Side-chain changes in a minibinder against a Pseudomonadota transposase

An arginine projects from a helix in the binding site, offering both a positive charge and a long aliphatic stem, with a histidine-bearing loop and a partly hydrophobic strand close by. It belongs to the target, a Pseudomonadota protein annotated as "Transposase and inactivated derivatives", of which the sequence here may be one domain.

Target sequence: MVRYRRDYSPGANYFFTLTLLDRQSDHLTKHIDHLGNAFRTVRAKAHFITHALVVLPEHLHCIWQLPFDDSEYSQRIRLIKTNFTQALLMLNIPLKKNKRGNVNLWQPRFWEHRIRNDRDFQTHVDYIHYNPVKHGYVKKPVEWPYSTIHRFIKNGVINDT

Starting binder, 63 residues: MLTQEEKAKIFEEKLKEYNKLSKKLFKEYKKDPKSKKGKKAFRERAEFPPENIDMFIKAGLYR

Folding the sequences together gives this model.
């Protein structure tokens, strides 16, 4: 039986995709400051480190590292979704309602992938940063403002490989 | 209200501060992630998150 050692960080690393129900909306980027507040509020109560993040108008991708003894990512995600939705409602931002008249901003499920090793980590970082190009918003990843790529460039990570 | 140039300067200053702190805390974390010191290093690194600097200061330059 072969066991792989994690080379980049002890503890669990996860790739997530969170998606709005209305794929034609732009609430995530239009209200990016409220999304950031939702991330900060939840992170203060249930810690995680964001290794990579990209925010598109109606979905986001990220890699989180969770504490060794606390890997409950579903609750963290649920709270982020709730806090963001509540912020938009309190500002009376128009949101679509479902058939029952309730605001249903987010898709109820999210995509999750546990990062297996350094190569898997690098592949997902590249996917994250390239995603705005893949979706046709920009021609180069550095042109997208809602991305951690700018931190990676300033840190020389791209140049140190 | 801050200009685009002032926002960019704040972004760079915050990123330098984060990089210094994050490297120190990551080295402490790696020594023993399960220890009291290791858990504290993780918490402190998480509480000074670069995505807030990256997303919101930088995004403000493009909104």

All structures and binding outcomes below are computed, and none is measured.

In the starting model, the binder's second helix lays Phe42 against target residues 47 to 49 and 65 to 67, while binder Ala46 and Glu51 engage that arginine, target Arg43. The first helix meets target Arg151, Lys154 and Asn155. Every change is made in the binder, and each trial is compared with the parent, meaning the best design at that point. Changes carry forward only when a variant becomes the parent.

Trial 1. With Pro50 to Asn, the binder may well bind the target about as before. Proline, in the second helix, has no lasting contact with the target, and asparagine only grazes target Arg40 and Arg43. The new amide seems too loosely engaged to matter, and the starting design remains the parent.

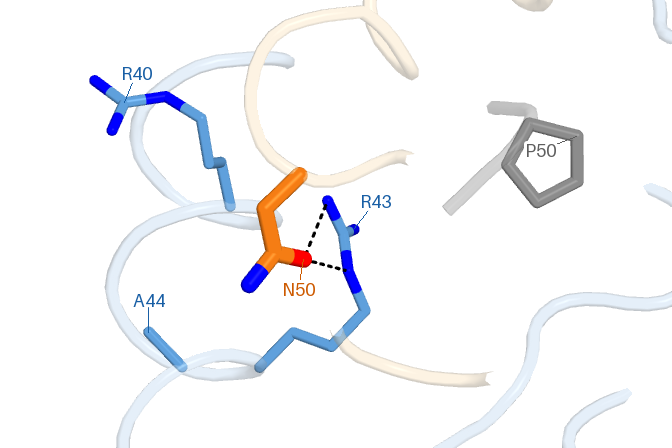
Pro50 to Asn near target Arg40, Arg43 and Ala44, with the old side chain gray, the new one orange and target residues blue. These views use one predicted model apiece and draw its polar contacts as dashes; the text goes by what most predictions agree on, which may be fewer bonds.

Trial 2. Against the parent, Ala46 to Thr likely loses on binding. Alanine rests against target His47 and hydrogen bonds through its backbone to target Arg43, whereas the variant cannot be placed reliably on the target. A branched side chain may crowd this close approach, and threonine is also less suited to a helix.

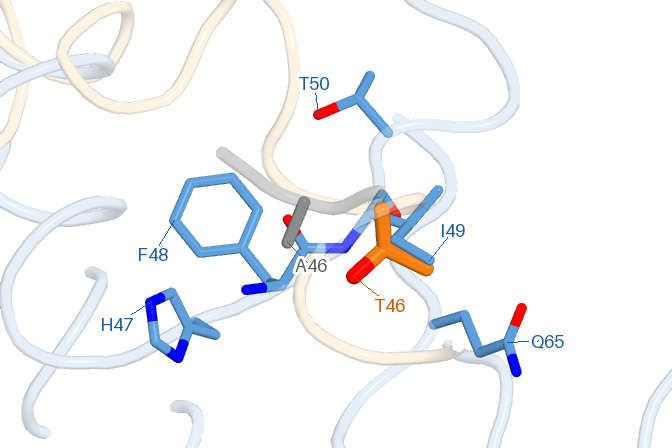
Ala46 to Thr beside target His47, Phe48 and Ile49.

Trial 3. Introduce Asn52 to Tyr and Ala59 to Val, and the predicted result is a decline in binding. These second-helix residues originally only brush target Arg43 and Pro145, respectively, and the variant has no dependable binding geometry. Both changes add bulk, but such faint contacts do not explain the loss.

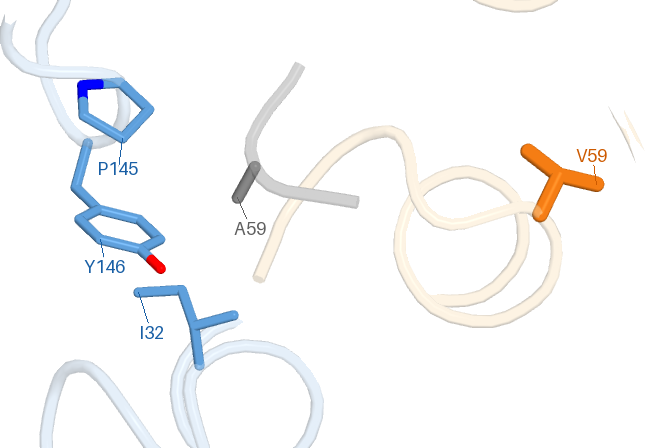
Ala59 to Val near target Ile32, Pro145 and Tyr146.

Trial 4. Phe42 to Met with Arg45 to Phe, versus the parent, is computed to be weaker. Binder Phe42 nestles among target His47, Phe48, Ile49, Gln65, Leu66 and Pro67, and binder Arg45 lies along target Ile49. The variant's placement is uncertain. Flexible methionine may replace a flat ring poorly, although either change could be responsible.

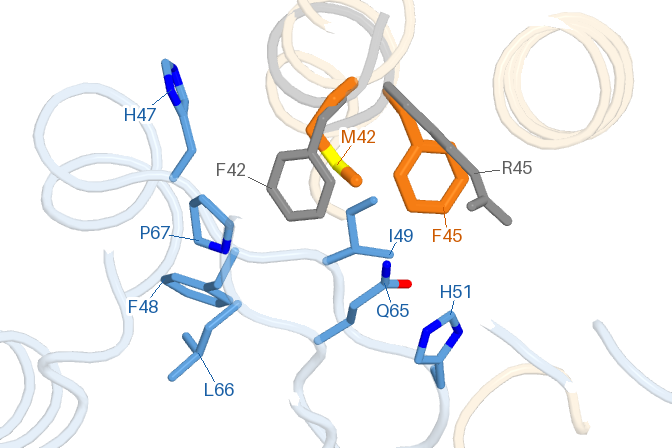
Phe42 to Met and Arg45 to Phe, with target His47, Ile49, Gln65 and Pro67.

Trial 5. The binder with Asn19 to Thr and Ala46 to Leu should bind less avidly than the parent. Asn19, on the first helix, hydrogen bonds to target Asn155, and Ala46 sits against target His47. No convincing complex emerges afterward. Threonine might fall short of its partner, or leucine might be too large.

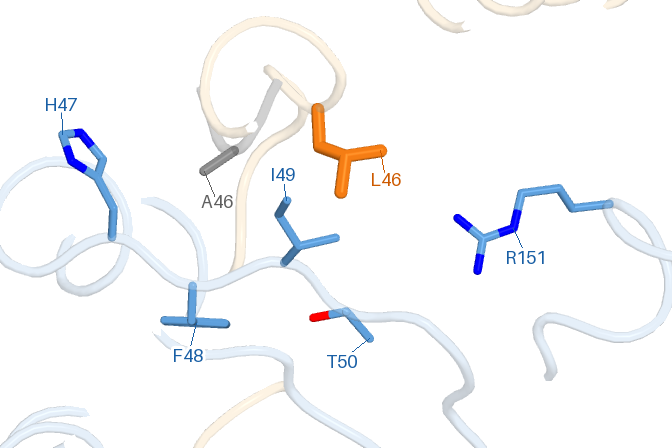
Ala46 to Leu beside target His47, Ile49 and Thr50.

Trial 6. The variant with Phe42 to Tyr and Pro49 to Gln, built from the parent, is predicted to be the weaker binder. Its position on the target is unresolved. Binder Pro49 only skims target Arg43, while Phe42 is closely surrounded, so a poorly accommodated tyrosine hydroxyl is one possible cause, though not an isolated one.

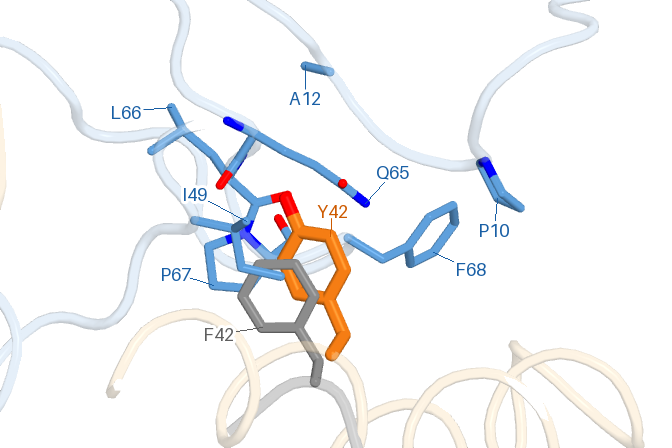
Phe42 to Tyr among target Ile49, Gln65, Leu66 and Pro67.

Trial 7. With Phe42 to Asn, the binder may well bind the target less avidly. A small polar amide replaces the ring lying against target Phe48, Ile49 and Pro67, and the model no longer settles on a bound arrangement. This single change suggests that the patch needs a sizeable nonpolar partner.

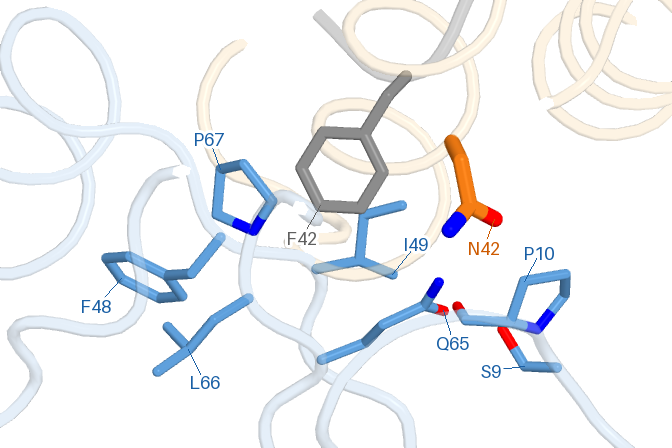
Phe42 to Asn among target Phe48, Ile49, Leu66 and Pro67.

Trial 8. Against the parent, the combination of Ala46 to Thr, Glu47 to Met and Phe56 to Met likely loses on binding. Binder Glu47 hydrogen bonds to target His47, a role methionine fills poorly, while Phe56 has no persistent partner. The variant docks unreliably. Threonine is already unfavorable alone, so the other changes cannot be judged.

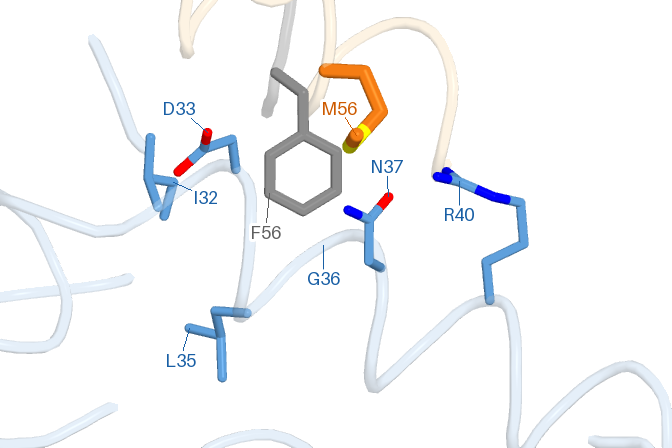
Phe56 to Met near target Ile32, Leu35, Gly36 and Arg40.

Trial 9. Introduce Ile53 to Glu, and the prediction is a large improvement in binding. Isoleucine at this second-helix position makes no sustained contact, but glutamate lies against target Arg43 and forms a salt bridge with it. The binder also shifts: its Pro50 meets target Arg40, and its Ile57 gains contact with target Leu53 and a backbone hydrogen bond to target Ser147. The charge pair plausibly draws this end of the helix into place. This variant becomes the parent.

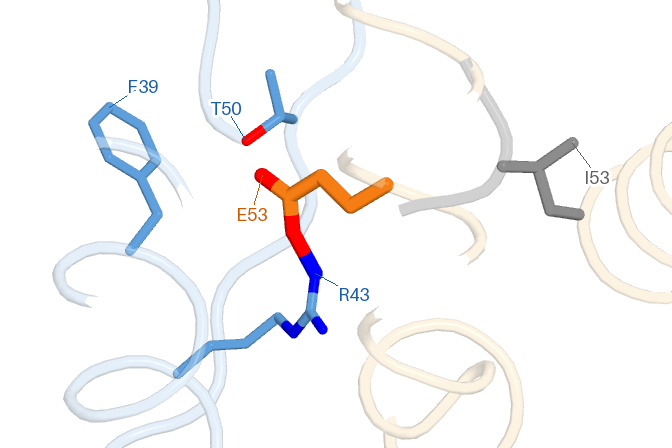
Ile53 to Glu with target Phe39, Arg43 and Thr50.

Trial 10. Arg45 to Leu, versus the new parent, is modelled as weaker. Both side chains touch target Ile49, but the binder moves. Its Phe26 and Phe56 gain contact with target Ile49 and Leu53, respectively, while its Tyr18 loses a hydrogen bond and packing with target Arg151, and its Pro50 leaves target Arg40. The cost seems to lie in this rearrangement.

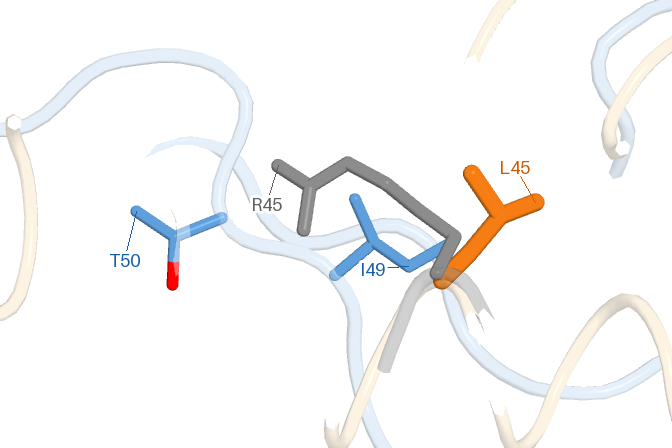
Arg45 to Leu beside target Ile49 and Thr50.

Trial 11. The binder with Arg45 to Lys should bind far less avidly than the parent. Arginine leans on target Ile49, while the lysine variant yields no trustworthy complex. Positive charge alone is apparently insufficient, and the single known partner does not explain so large an effect.

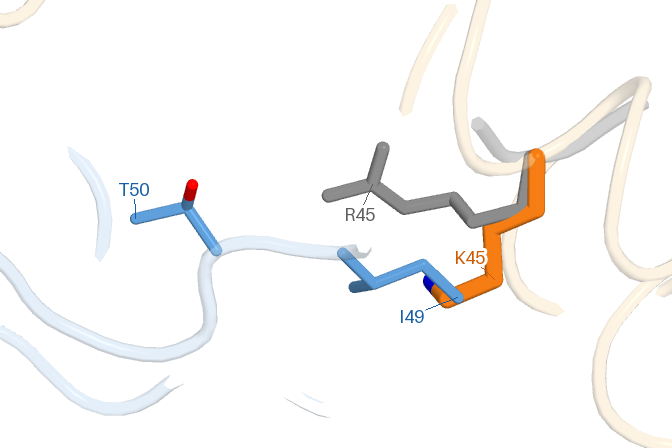
Arg45 to Lys beside target Ile49 and Thr50.

Trial 12. The Ala46 to Phe variant, built from the parent, is predicted to be much the weaker binder. Alanine's close fit with target Arg43 and His47 gives way to an ill-defined complex. Together with the threonine and leucine variants, this suggests there is room for little more than a methyl group.

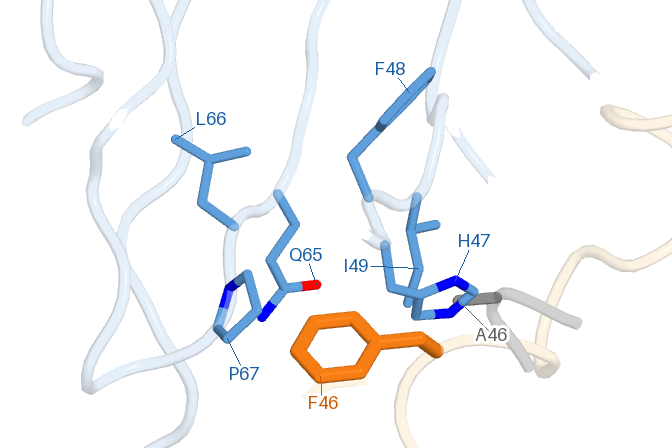
Ala46 to Phe with target His47, Phe48, Ile49 and Gln65.

Trial 13. With Phe11 to Gly, Tyr18 to Asp and Lys39 to Tyr, the binder may well bind far less avidly. On the first helix, Phe11 touches target Lys154 and Tyr18 hydrogen bonds to and lies against target Arg151; on the second, Lys39 just reaches target Asp69. The variant cannot be positioned with confidence. Removing two rings and placing glycine in a helix could cost both contact and stability.

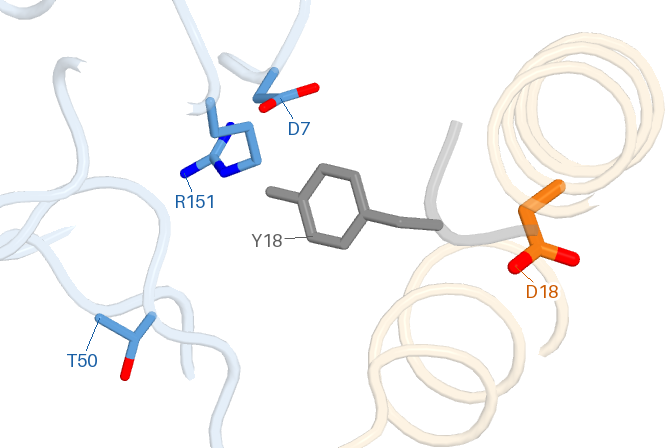
Tyr18 to Asp near target Asp7, Thr50 and Arg151.

Trial 14. Against the parent, the combination of Leu15 to Ala, Glu47 to Lys and Ile57 to Leu likely loses heavily on binding. Leu15 spans target Arg151, Lys154 and Asn155, Glu47 bonds to target His47, and Ile57 meets target Ile32 and Leu53. No clear binding mode remains. Lost bulk, reversed charge and altered branching could each contribute.

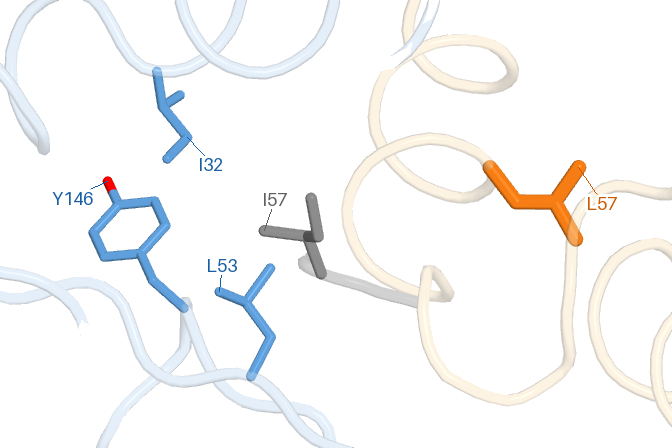
Ile57 to Leu near target Ile32, Leu53 and Tyr146.

Trial 15. Introduce Phe26 to Asp, Pro33 to Leu and Phe42 to Met, and a steep decline in binding is expected. Phe26 lightly touches target Arg6 and Tyr8, and Pro33, in the binder's loop, rests on target Phe68. The variant's docking is doubtful. Losing the Phe42 ring is again a plausible cause, but its share is unknown.

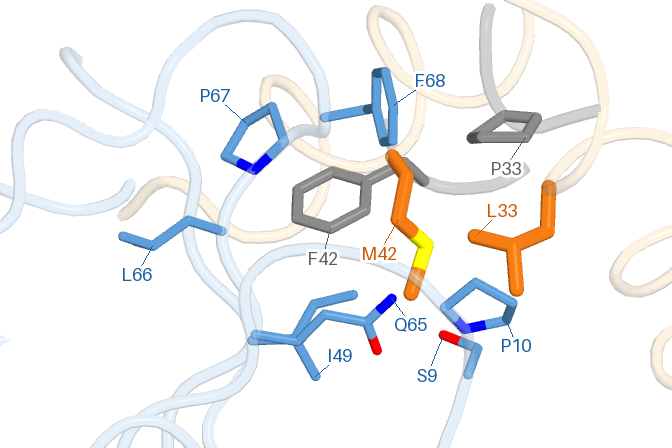
Phe42 to Met and Pro33 to Leu, with target Pro10, Ile49, Pro67 and Phe68.

Trial 16. Pro49 to Glu with Pro50 to Asn, versus the parent, is computed to be far stronger. Pro49 has no stable partner, whereas glutamate forms a salt bridge with target Arg43, touches target Ile49 and hydrogen bonds to the side chain and backbone of target Thr50. Pro50 simply rests on target Arg40, whereas asparagine also hydrogen bonds to that residue's backbone and to target Arg43. Elsewhere, binder Ile57 gains target Leu35, while binder Ala46 and Glu47 lose their hydrogen bonds to the target. Removing the prolines may also regularize the helix. Asn50 is neutral in trial 1, so any benefit from it may depend on Glu49 or Glu53. Both changes enter the parent.

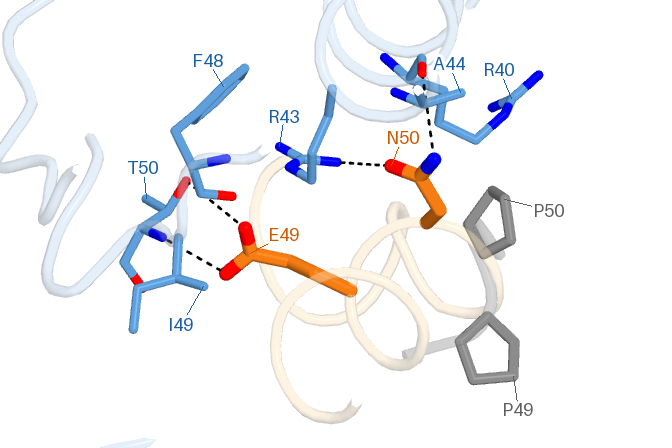
Pro49 to Glu and Pro50 to Asn, with target Arg40, Arg43, Ile49 and Thr50.

Trial 17. The binder with Arg45 to Ile, Lys58 to Val and Gly60 to Leu should bind less avidly than the parent. Isoleucine retains contact with target Ile49. Valine keeps target Ile32 but gives up lysine's contact with target Tyr146 and salt bridge to target Asp33. Leucine loses glycine's backbone hydrogen bond to target Pro145, and binder Ile57 parts from target Ile32 and Leu35. The end of the helix appears less well anchored.

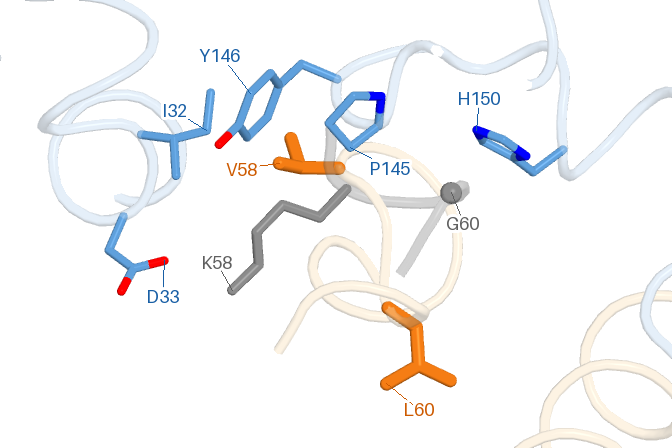
Lys58 to Val and Gly60 to Leu near target Ile32, Asp33, Pro145 and Tyr146.

Trial 18. The variant with binder Arg43 to Lys, Arg45 to Leu and Ile57 to Met, built from the parent, is predicted to be the stronger binder. Lysine and leucine preserve contacts with target His47 and Ile49, respectively. Methionine keeps target Ile32, Leu35 and Leu53 and exchanges target Val55 for Gly36 and Phe39. Its longer, flexible chain may fit this nonpolar surface better, although no variant isolates it. The gain comes despite the loss of binder Glu12's salt bridge to target Lys154 and Glu49's bond to the target Thr50 side chain. Leu45, unfavorable in trial 10, may be tolerated here or simply outweighed. All three changes carry forward.

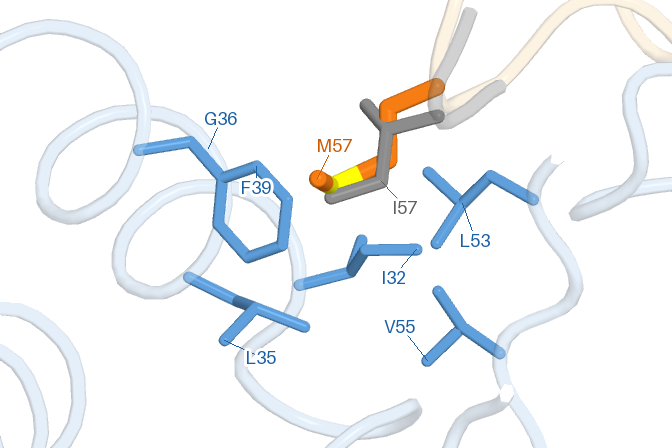
Ile57 to Met among target Ile32, Leu35, Gly36, Phe39, Leu53 and Val55.

Trial 19. With Lys34 to Tyr and Gly60 to Asn, the binder may well bind the target less avidly. In the loop, tyrosine keeps lysine's contact with target Phe68 and adds target Asp69. Asparagine touches target Pro145 but lacks glycine's backbone hydrogen bond to it, and binder Leu61 also leaves that proline. As in trial 17, replacing Gly60 is a possible but unseparated cause.

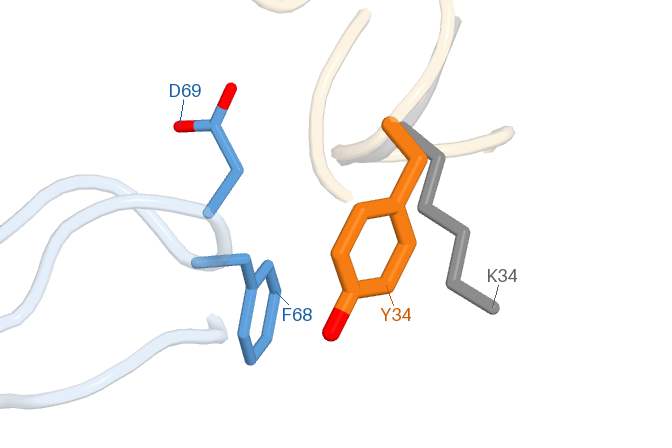
Lys34 to Tyr beside target Phe68 and Asp69.

The best design overall is that of trial 18, predicted to bind far better than the start. It carries Arg43 to Lys, Arg45 to Leu, Pro49 to Glu, Pro50 to Asn, Ile53 to Glu and Ile57 to Met, and its interface is modelled with confidence.

Final binder: MLTQEEKAKIFEEKLKEYNKLSKKLFKEYKKDPKSKKGKKAFKELAEFENENEDMFMKAGLYR

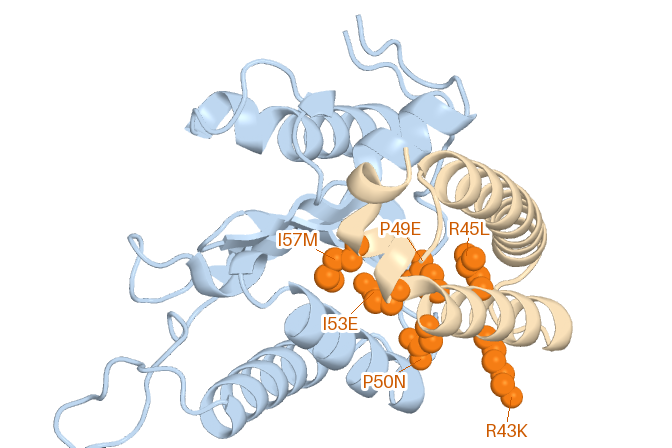
The final complex, with the target pale blue, the binder pale orange and side chains that differ from the start as orange spheres.

The predictions favor a binder that surrounds target Arg43 with acidic and hydrogen-bonding groups: glutamate at binder position 53, supported by a single change, and Glu49 with Asn50, supported as a pair. Nonpolar contacts flank this center, with phenylalanine at 42 against target Phe48, Ile49 and Pro67, a small alanine at 46 beside target His47, and probably methionine at 57 against target Leu35, Phe39 and Leu53. Less direct evidence favors keeping binder Lys58 opposite target Asp33, Gly60 beside target Pro145, and Phe11, Leu15, Tyr18 and Asn19 along the target helix bearing Arg151.

The predictions disfavor added bulk at binder position 46 and every tested variant that replaces Phe42 or Gly60. Position 45 calls for caution: lysine fares badly, and leucine appears in an improved design only alongside other changes.